# Design review: a minibinder against an OsmC family peroxiredoxin from Anaerolineae

The target is an OsmC family peroxiredoxin from Anaerolineae. Every structure and every outcome below was computed by a model; none was measured in an experiment.

Target sequence: MNVSATNTGGYKVALKAGSHDWLCDRPVGEEGSDLGPTPHELLVGSLAACKVITVQMYAQRKGWPLTGVNISFGYQQIKGDSTLEKFDGEIQLLGELTDEQRQRLHEIAAKCPVHRILTNPVEITLTLAAG

Starting binder sequence: FSFDDPNPTEEEAEDLADLAVIALEQGFVLVGERTFRRVARRARKGREQRRRSLEAVLARAEAEGDEDIAEAARIYLAVLDELEAEDQ

A model of the two together, with the target as the first chain:
């Protein structure tokens, strides 16, 4: 898998992954043009999407009557001694589910791969290309 | 429950094994061979469904040239083969 990002004028960023293209920008009040989500919104969006997909796939494997998943996250960057990024979310599960099924799906949402990545150390390297 | 628990219940292990397969279906290698073997051994239900899912993942990963996912799927399938042999 390869993701590329390229500036295209102002603070707009064109991103590509395989056959997919999308856009990132900054808000107007921050010298951007608000033509796409911010980097933080992309990060939180990937977490939310991963939880939706994981819950859907799990419910399908169980044959449970899940008909929709809605997730919202608030994002908070806390200044201080040791900055702690905080994602506070809520999940809504639609369908004729029992209380036990709802509780289990809630637990499963916490086990999505992106959640595990974000709560464990990640090795990140960046090299400088010639020229 | 978590992948780090050395003694999951049978139900917990089934969900963890399913989550490992679901992660591969999404393009993530969530756990390695040792961890997958531990949870899959305890996860007595659902082995055939996990096998079918892993076979589909492998076929797609090979077609797309995603060698990391293909190798993980092969490892997980080999684990399931070994566990089936142990139960016979």
């Amino acid at each position: 898998m390869n993701v590329s990002a390229t500036n295209t004028g102002g603070y707009k960023v064109a991103l590509k992954a395989g056959s997919h293209d999308w856009l990132c920008d900054r808000p107007v009040g921050e010298e951007g043009s608000d033509l796409g989500p911010t980097p933080h919104e992309l990060l939180v969006g990937s977490l939310a999407a991963c939880k939706v997909i994981t819950v859907q796939m799990y419910a399908q494997r169980k044959g449970w009557p899940l008909t929709g998943v809605n997730i919202s996250f608030g994002y908070q960057q806390i200044k201080g001694d040791s900055t702690l990024e905080k994602f506070d979310g809520e999940i809504q599960l639609l369908g004729e589910l029992t209380d036990e099924q709802r509780q289990r799906l809630h637990e499963i949402a916490a086990k999505c791969p992106v959640h595990r990545i974000l709560t464990n150390p990640v090795e990140i390297t960046l090299t400088l290309a010639a020229g | 429950f978590s992948f780090d628990d050395p003694n999951p219940t049978e139900e917990e292990a089934e969900d963890l094994a399913d989550l490992a397969v679901i992660a591969l279906e999404q393009g993530f290698v969530l756990v390695g061979e040792r961890t997958f073997r531990r949870v899959a051994r305890r996860a007595r239900k659902g082995r055939e469904q996990r096998r079918r899912s892993l076979e589909a993942v492998l076929a797609r990963a090979e077609a797309e040239g995603d060698e990391d996912i293909a190798e993980a799927a092969r490892i997980y399938l080999a684990v399931l083969d070994e566990l089936e042999a142990e139960d016979q």

## Mutant 1: E48->A

The first mutant carried the substitution E48->A, in helix 3 of the binder. It was predicted to be tolerated, scoring about level with the starting design, which remained the running best. E48 had no steady contact with the target, and neither did A48. Removing a charged side chain that the target did not engage probably cost little for that reason.

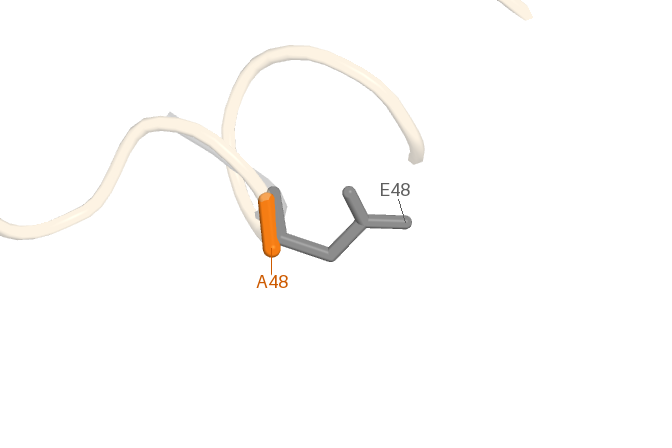
Close-up of E48->A, with the old side chain in gray and the new one in orange; no target residue (blue) is close enough to be drawn. The close-ups each come from a single predicted structure, whose polar contacts are dashed; only those that persist from model to model count as bonds in the text.

## Mutant 2: L19->F

L19->F changed a residue in the binder's helix 1, and the mutant was a far poorer predicted binder than the running best, so L19 stayed. L19 lay against I108 and K111 of the target, and F19 touched the same two residues. The contacts therefore do not explain the size of the drop. Phenylalanine is larger than leucine, and the extra bulk may have been hard to fit, but that is only an inference.

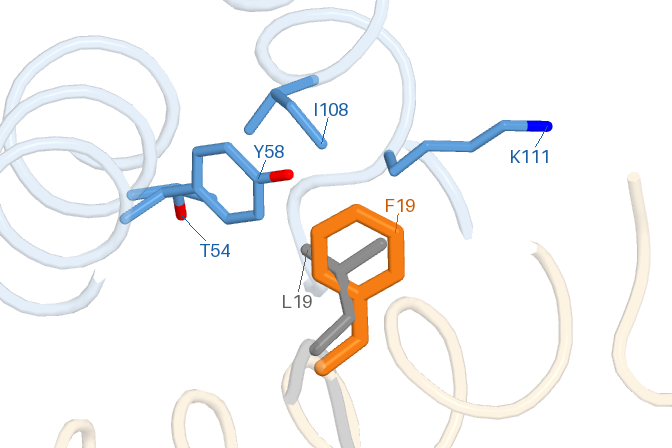
Close-up of L19->F, with T54, Y58, I108 and K111 of the target.

## Mutant 3: F3->M

F3->M, in the loop at the start of the binder, was neither favored nor disfavored by the calculation. The mutant ranked about the same as the running best, which kept F3. Both F3 and M3 made only marginal contact with target R116. In the mutant, the neighboring binder residue D4 gained a salt bridge with R116, yet this brought no clear predicted benefit. One hydrophobic side chain had replaced another at the edge of the interface, which may be why so little changed.

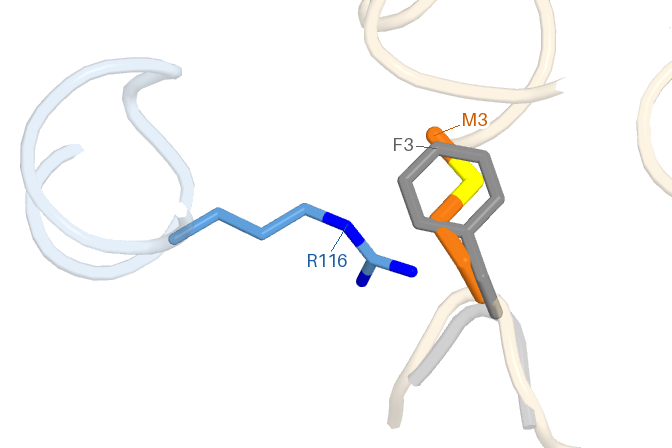
Close-up of F3->M, with R116 of the target.

## Mutant 4: D15->Y

D15->Y, in helix 1, made a poorer predicted binder, and D15 was retained. D15 had hydrogen-bonded to target Y58 and formed salt bridges with K62 and R104. Y15 still lay against all three residues and hydrogen-bonded to R104, but the bond to Y58 and both salt bridges were gone. A neutral aromatic ring cannot replace a negative charge between two positive side chains, which probably explains the loss.

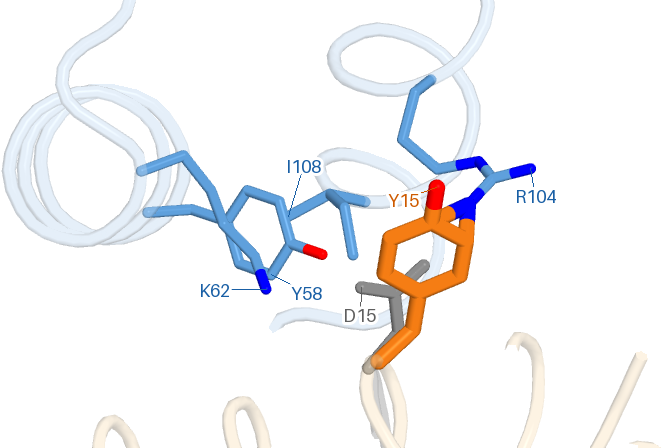
Close-up of D15->Y, with Y58, K62, R104 and I108 of the target.

## Mutant 5: L30->V

With L30->V, in the loop after helix 1, the mutant scored above the running best and replaced it; V30 was carried forward. L30 had rested against P113 and R116 of the target. V30 kept both contacts, and its backbone added a hydrogen bond to R116. The smaller side chain may have let the loop settle closer to the target while preserving a hydrophobic surface there.

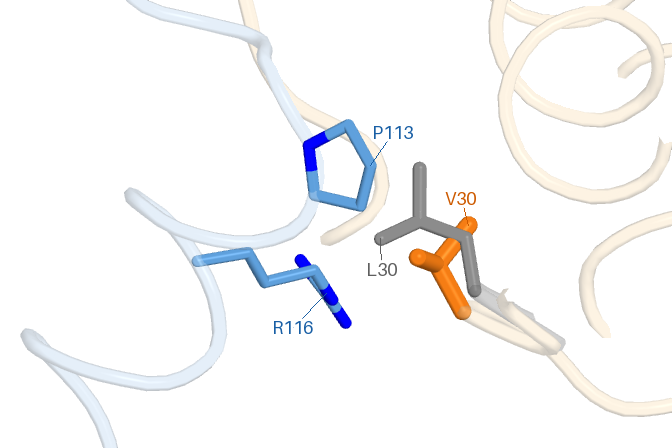
Close-up of L30->V, with P113 and R116 of the target.

## Mutant 6: D15->E

The next substitution, D15->E, was made on the design carrying V30, and it was disfavored by the calculation. D15 stayed. E15 kept the negative charge and the salt bridge with target R104, exchanged the one with K62 for one with K111, and touched Y58 and I108. It lost the hydrogen bond to Y58, and binder residue F1 no longer touched R104. Charge alone was apparently not enough: the longer side chain seems to have given up the Y58 bond, as Y15 had done.

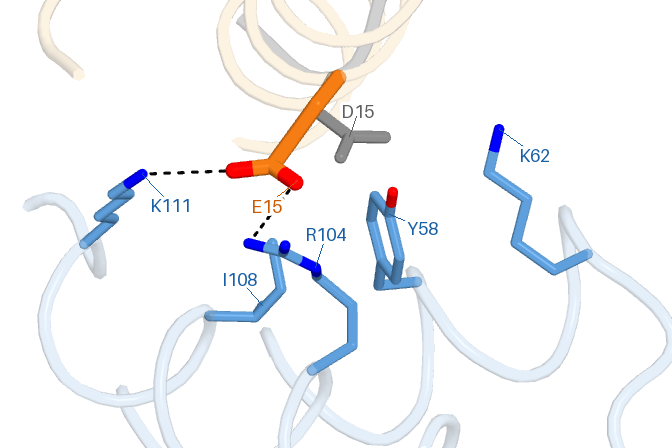
Close-up of D15->E, with Y58, K62, R104, I108 and K111 of the target.

## Mutant 7: A23->E

A23->E placed a long, charged side chain in the middle of helix 1 and was predicted to be strongly damaging, so A23 was kept. A23 had rested against target P113. E23 did too, and it added a salt bridge with R116. In exchange, binder residue V30 lost its contact with P113 and its backbone hydrogen bond to R116. The larger side chain probably disturbed a close fit, at a cost its new salt bridge did not repay.

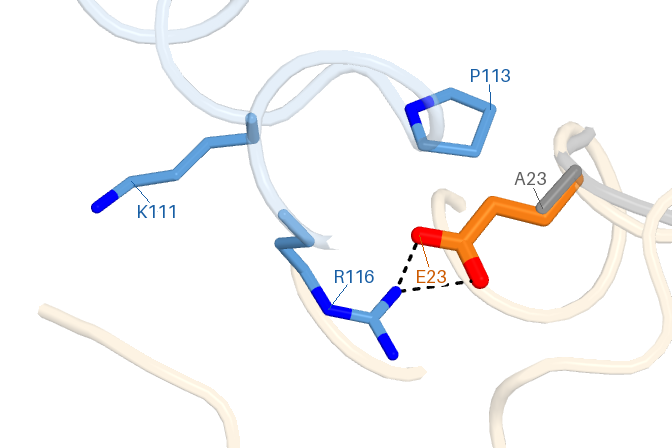
Close-up of A23->E, with K111, P113 and R116 of the target.

## Mutant 8: D18->N

D18->N, also in helix 1, gave a mutant that scored below the running best, and D18 remained. D18 had formed a salt bridge with target R61. N18 still touched R61 but, being neutral, could not form that salt bridge. Binder residue E25 picked up a salt bridge with R61, while I22 lost its contact with the same arginine. The likeliest reason for the drop is the missing negative charge at position 18.

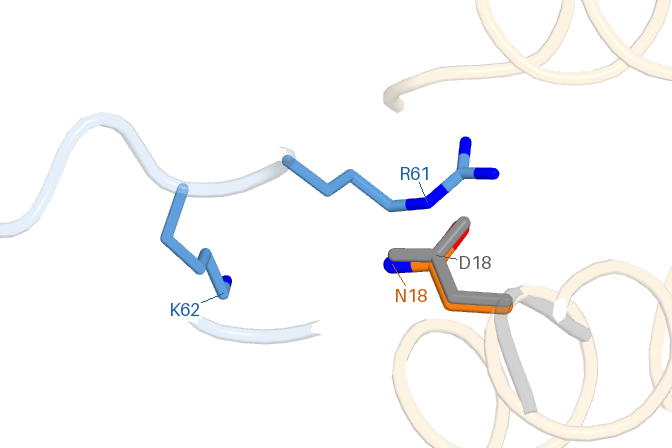
Close-up of D18->N, with R61 and K62 of the target.

## Mutant 9: F1->Y + E11->D + S53->Q

F1->Y + E11->D + S53->Q touched the first loop, helix 1 and helix 3 together. The combination was a poorer predicted binder, and none of the three was adopted. Y1 kept the backbone hydrogen bond to target K111 and the contact with its side chain, but no longer reached R104. E11 had only grazed R104 in this comparison, and the shorter D11 had no steady contact at all. Q53 preserved the hydrogen bond to R61. Weaker engagement of R104 is a plausible reason, but the three effects cannot be separated.

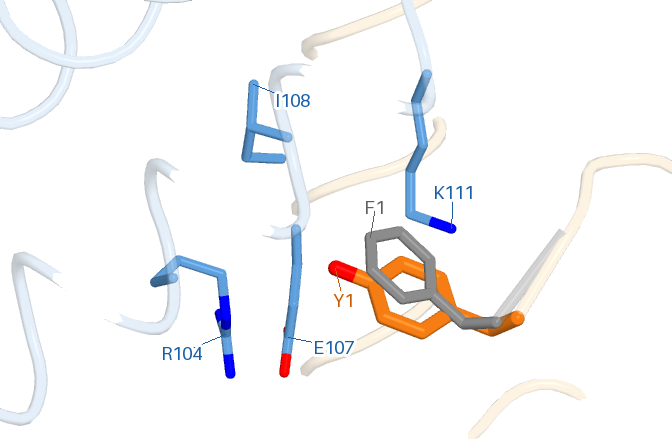
Close-up of F1->Y, with R104, E107, I108 and K111 of the target.

## Mutant 10: F28->H

F28->H altered the loop after helix 1 and was predicted to be damaging; the running best kept F28. F28 had lain against P113, V114 and I117 of the target, whereas H28 touched only P113. Histidine is smaller and more polar than phenylalanine, so it probably suited this hydrophobic patch less well.

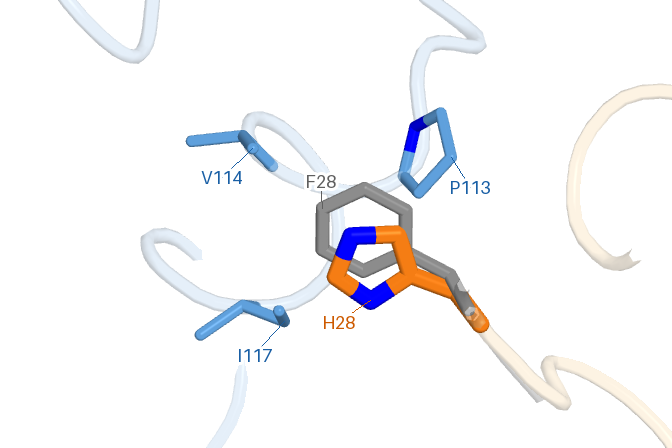
Close-up of F28->H, with P113, V114 and I117 of the target.

## Mutant 11: D18->F

D18->F returned to the helix 1 position facing target R61, and this mutant fell far below the running best. D18 was kept again. F18 lay against R61 but replaced the salt bridge with a neutral, hydrophobic contact, and I22 of the binder again lost its contact with R61. As with N18, the lost negative charge is the probable cause. The bulky ring may have added to the larger drop.

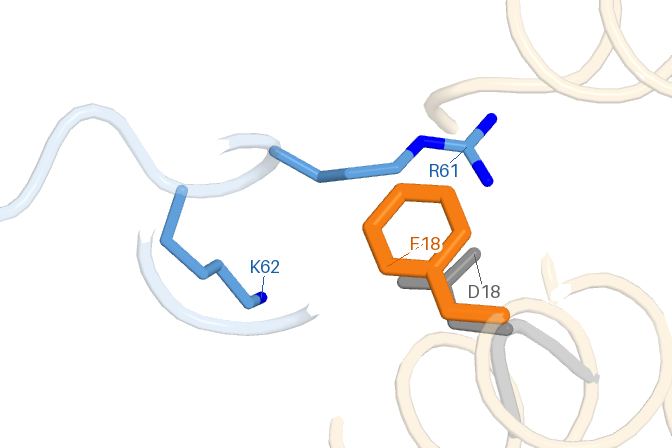
Close-up of D18->F, with R61 and K62 of the target.

## Mutant 12: I22->Y + Q26->H + V30->Y

I22->Y + Q26->H + V30->Y changed two helix 1 residues and one in the following loop. Together they were strongly disfavored by the calculation, and all three were dropped. Before the change, I22 rested against target T54, M57, Y58 and R61; Q26 touched I53 and M57 and hydrogen-bonded to T54; V30 met P113 and R116. The model could not place the mutant reliably on the target, so its new contacts cannot be read. Added bulk at several buried points may be to blame, but no single substitution can be singled out.

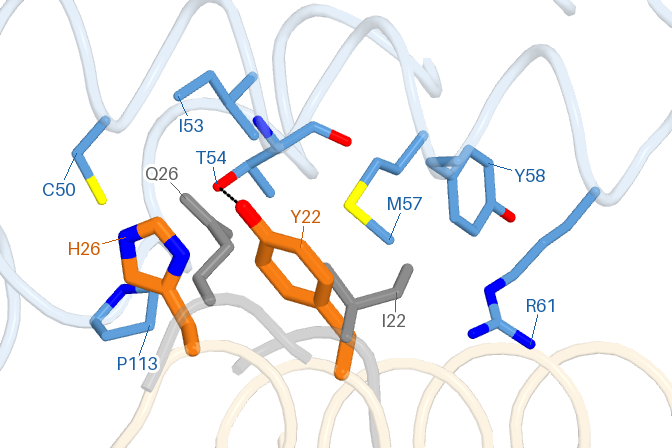
Close-up of I22->Y and Q26->H, with C50, I53, T54, M57, Y58, R61 and P113 of the target.

## Mutant 13: D4->E + Q26->M + I69->V

D4->E + Q26->M + I69->V spanned the first loop, helix 1 and helix 4. This mutant was a better predicted binder and became the running best, so E4, M26 and V69 were all carried forward. D4 had made only slight contact with target R116; E4 formed a salt bridge with it. Q26 gave up its hydrogen bond to T54, while M26 lay against C50, I53, M57 and P113. Position 69 had no steady target contact before or after. Greater hydrophobic contact by M26 and the E4 salt bridge are both plausible contributors, but their shares are unknown.

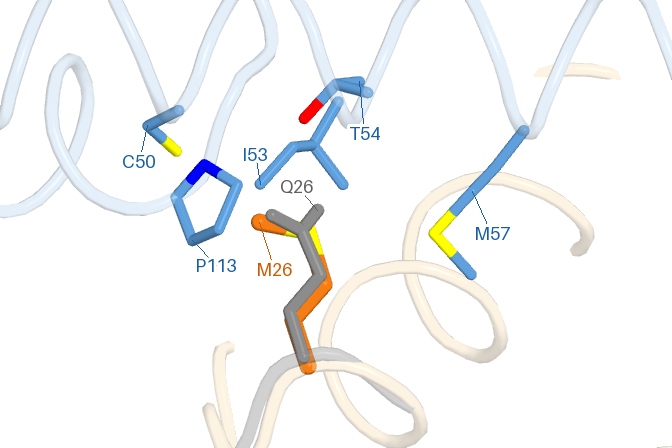
Close-up of Q26->M, with C50, I53, T54, M57 and P113 of the target.

## Mutant 14: E11->V + D18->L + I22->R

E11->V + D18->L + I22->R rewrote three helix 1 positions, and the mutant was a far poorer predicted binder. The running best was unchanged. It had E11 in a salt bridge with target R104, D18 in one with R61, and I22 against T54, M57, Y58 and R61. No reliable placement was predicted for the mutant, so its contacts offer no explanation. The set removed two negative charges facing arginines and put a positive charge in a largely hydrophobic spot near R61, which is a reasonable but unseparated explanation.

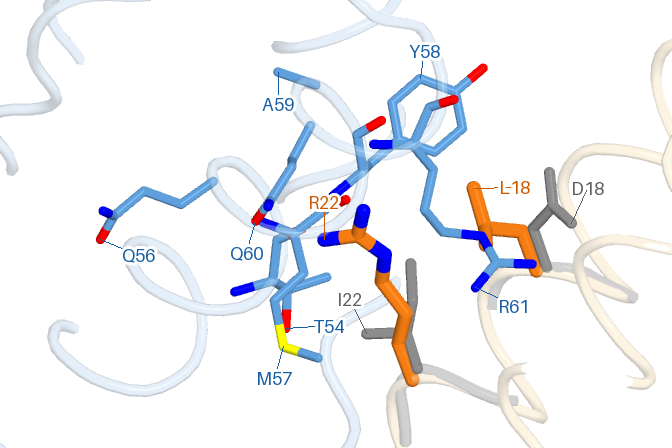
Close-up of I22->R and D18->L, laid onto the earlier design's pose, with T54, Q56, M57, Y58, A59, Q60 and R61 of the target.

## Mutant 15: S2->Q + E4->W + E11->Y

S2->Q + E4->W + E11->Y altered two residues of the first loop and one in helix 1. The mutant scored far below the running best, which kept S2, E4 and E11. S2 had made slight contact with target K111, E4 a salt bridge with R116, and E11 a salt bridge with R104. None of the replacements held a steady target contact. Losing two negative charges opposite arginines probably mattered, though the combination does not show which loss weighed more.

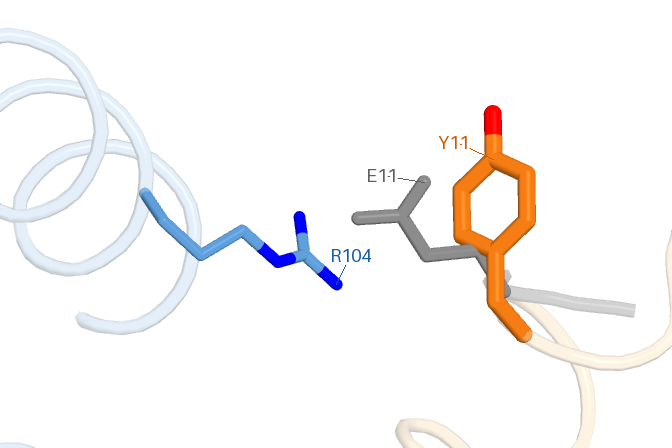
Close-up of E11->Y, with R104 of the target.

## Mutant 16: A23->P

A23->P, within helix 1, was predicted to be strongly damaging, and A23 stayed in place. P23 still rested against target P113, and binder residue E25 even gained a salt bridge with R61. The listed contacts therefore do not account for the drop. Proline commonly disrupts helices, so a disturbed helix 1 is the likeliest reason.

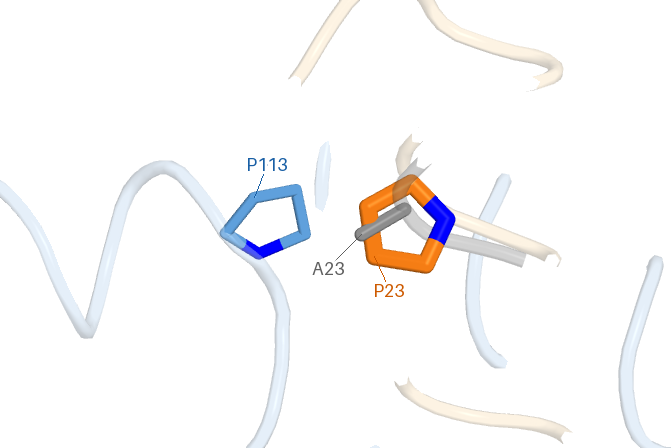
Close-up of A23->P, with P113 of the target.

## Mutant 17: D15->E

D15->E was tried again, now alongside V30, E4, M26 and V69, and again the mutant was a poorer predicted binder. D15 remained. In this background D15 hydrogen-bonded to target Y58, touched Y58 and I108, and formed a salt bridge with R104. E15 kept only the R104 interactions. The repeated loss of the Y58 hydrogen bond probably explains why the same charge on a longer side chain did not suffice.

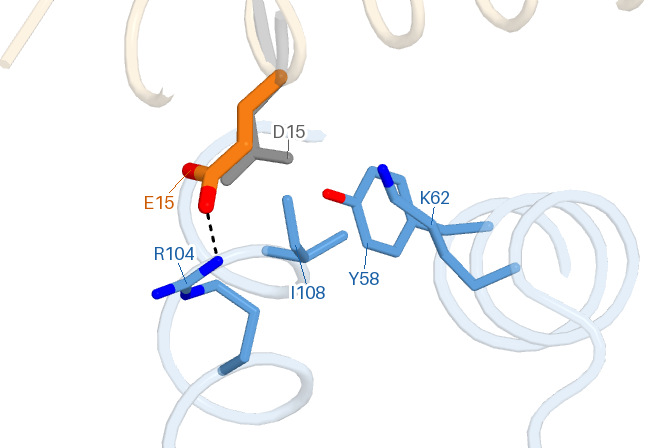
Close-up of D15->E, with Y58, K62, R104 and I108 of the target.

## The overall best and what this target wants

The overall best was the design from mutant 13, carrying L30->V, D4->E, Q26->M and I69->V. It was a far better predicted binder than the starting design, and its interface was predicted with confidence.

Final binder sequence: FSFEDPNPTEEEAEDLADLAVIALEMGFVVVGERTFRRVARRARKGREQRRRSLEAVLARAEAEGDEDVAEAARIYLAVLDELEAEDQ

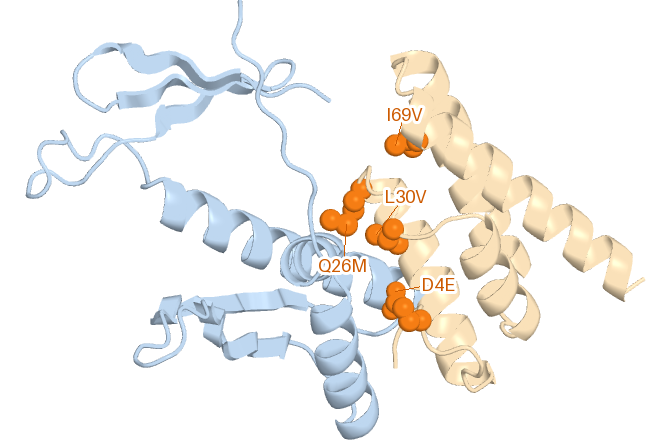
The whole final complex, with the target in pale blue, the binder in pale orange, and the side chains that differ from the start as orange spheres.

The predictions favor a binder whose helix 1 sets negative charges against the target's basic residues and hydrophobic side chains against its greasy patches. D15 was the most closely tested position: it needed a short, acidic side chain that could both hydrogen-bond to Y58 and pair with R104, and neither tyrosine nor glutamate served as well. D18 needed its negative charge opposite R61. Acids at positions 11 and 4 appear useful opposite R104 and R116, but they were changed only in combinations, so that advice is less certain.

Around P113, fit mattered as much as contact. A23 favored a small residue compatible with a helix, V30 was preferred to leucine, and F28 was preferred to histidine against P113, V114 and I117. L19 was favored over phenylalanine near I108 and K111. M26, and I22 beside M57 and Y58, point to a hydrophobic need, though neither was tested alone.

The predictions advise against removing the acids that face arginines, adding bulk or charge at position 23, placing proline within helix 1, and assuming that a new salt bridge will pay for a disturbed fit.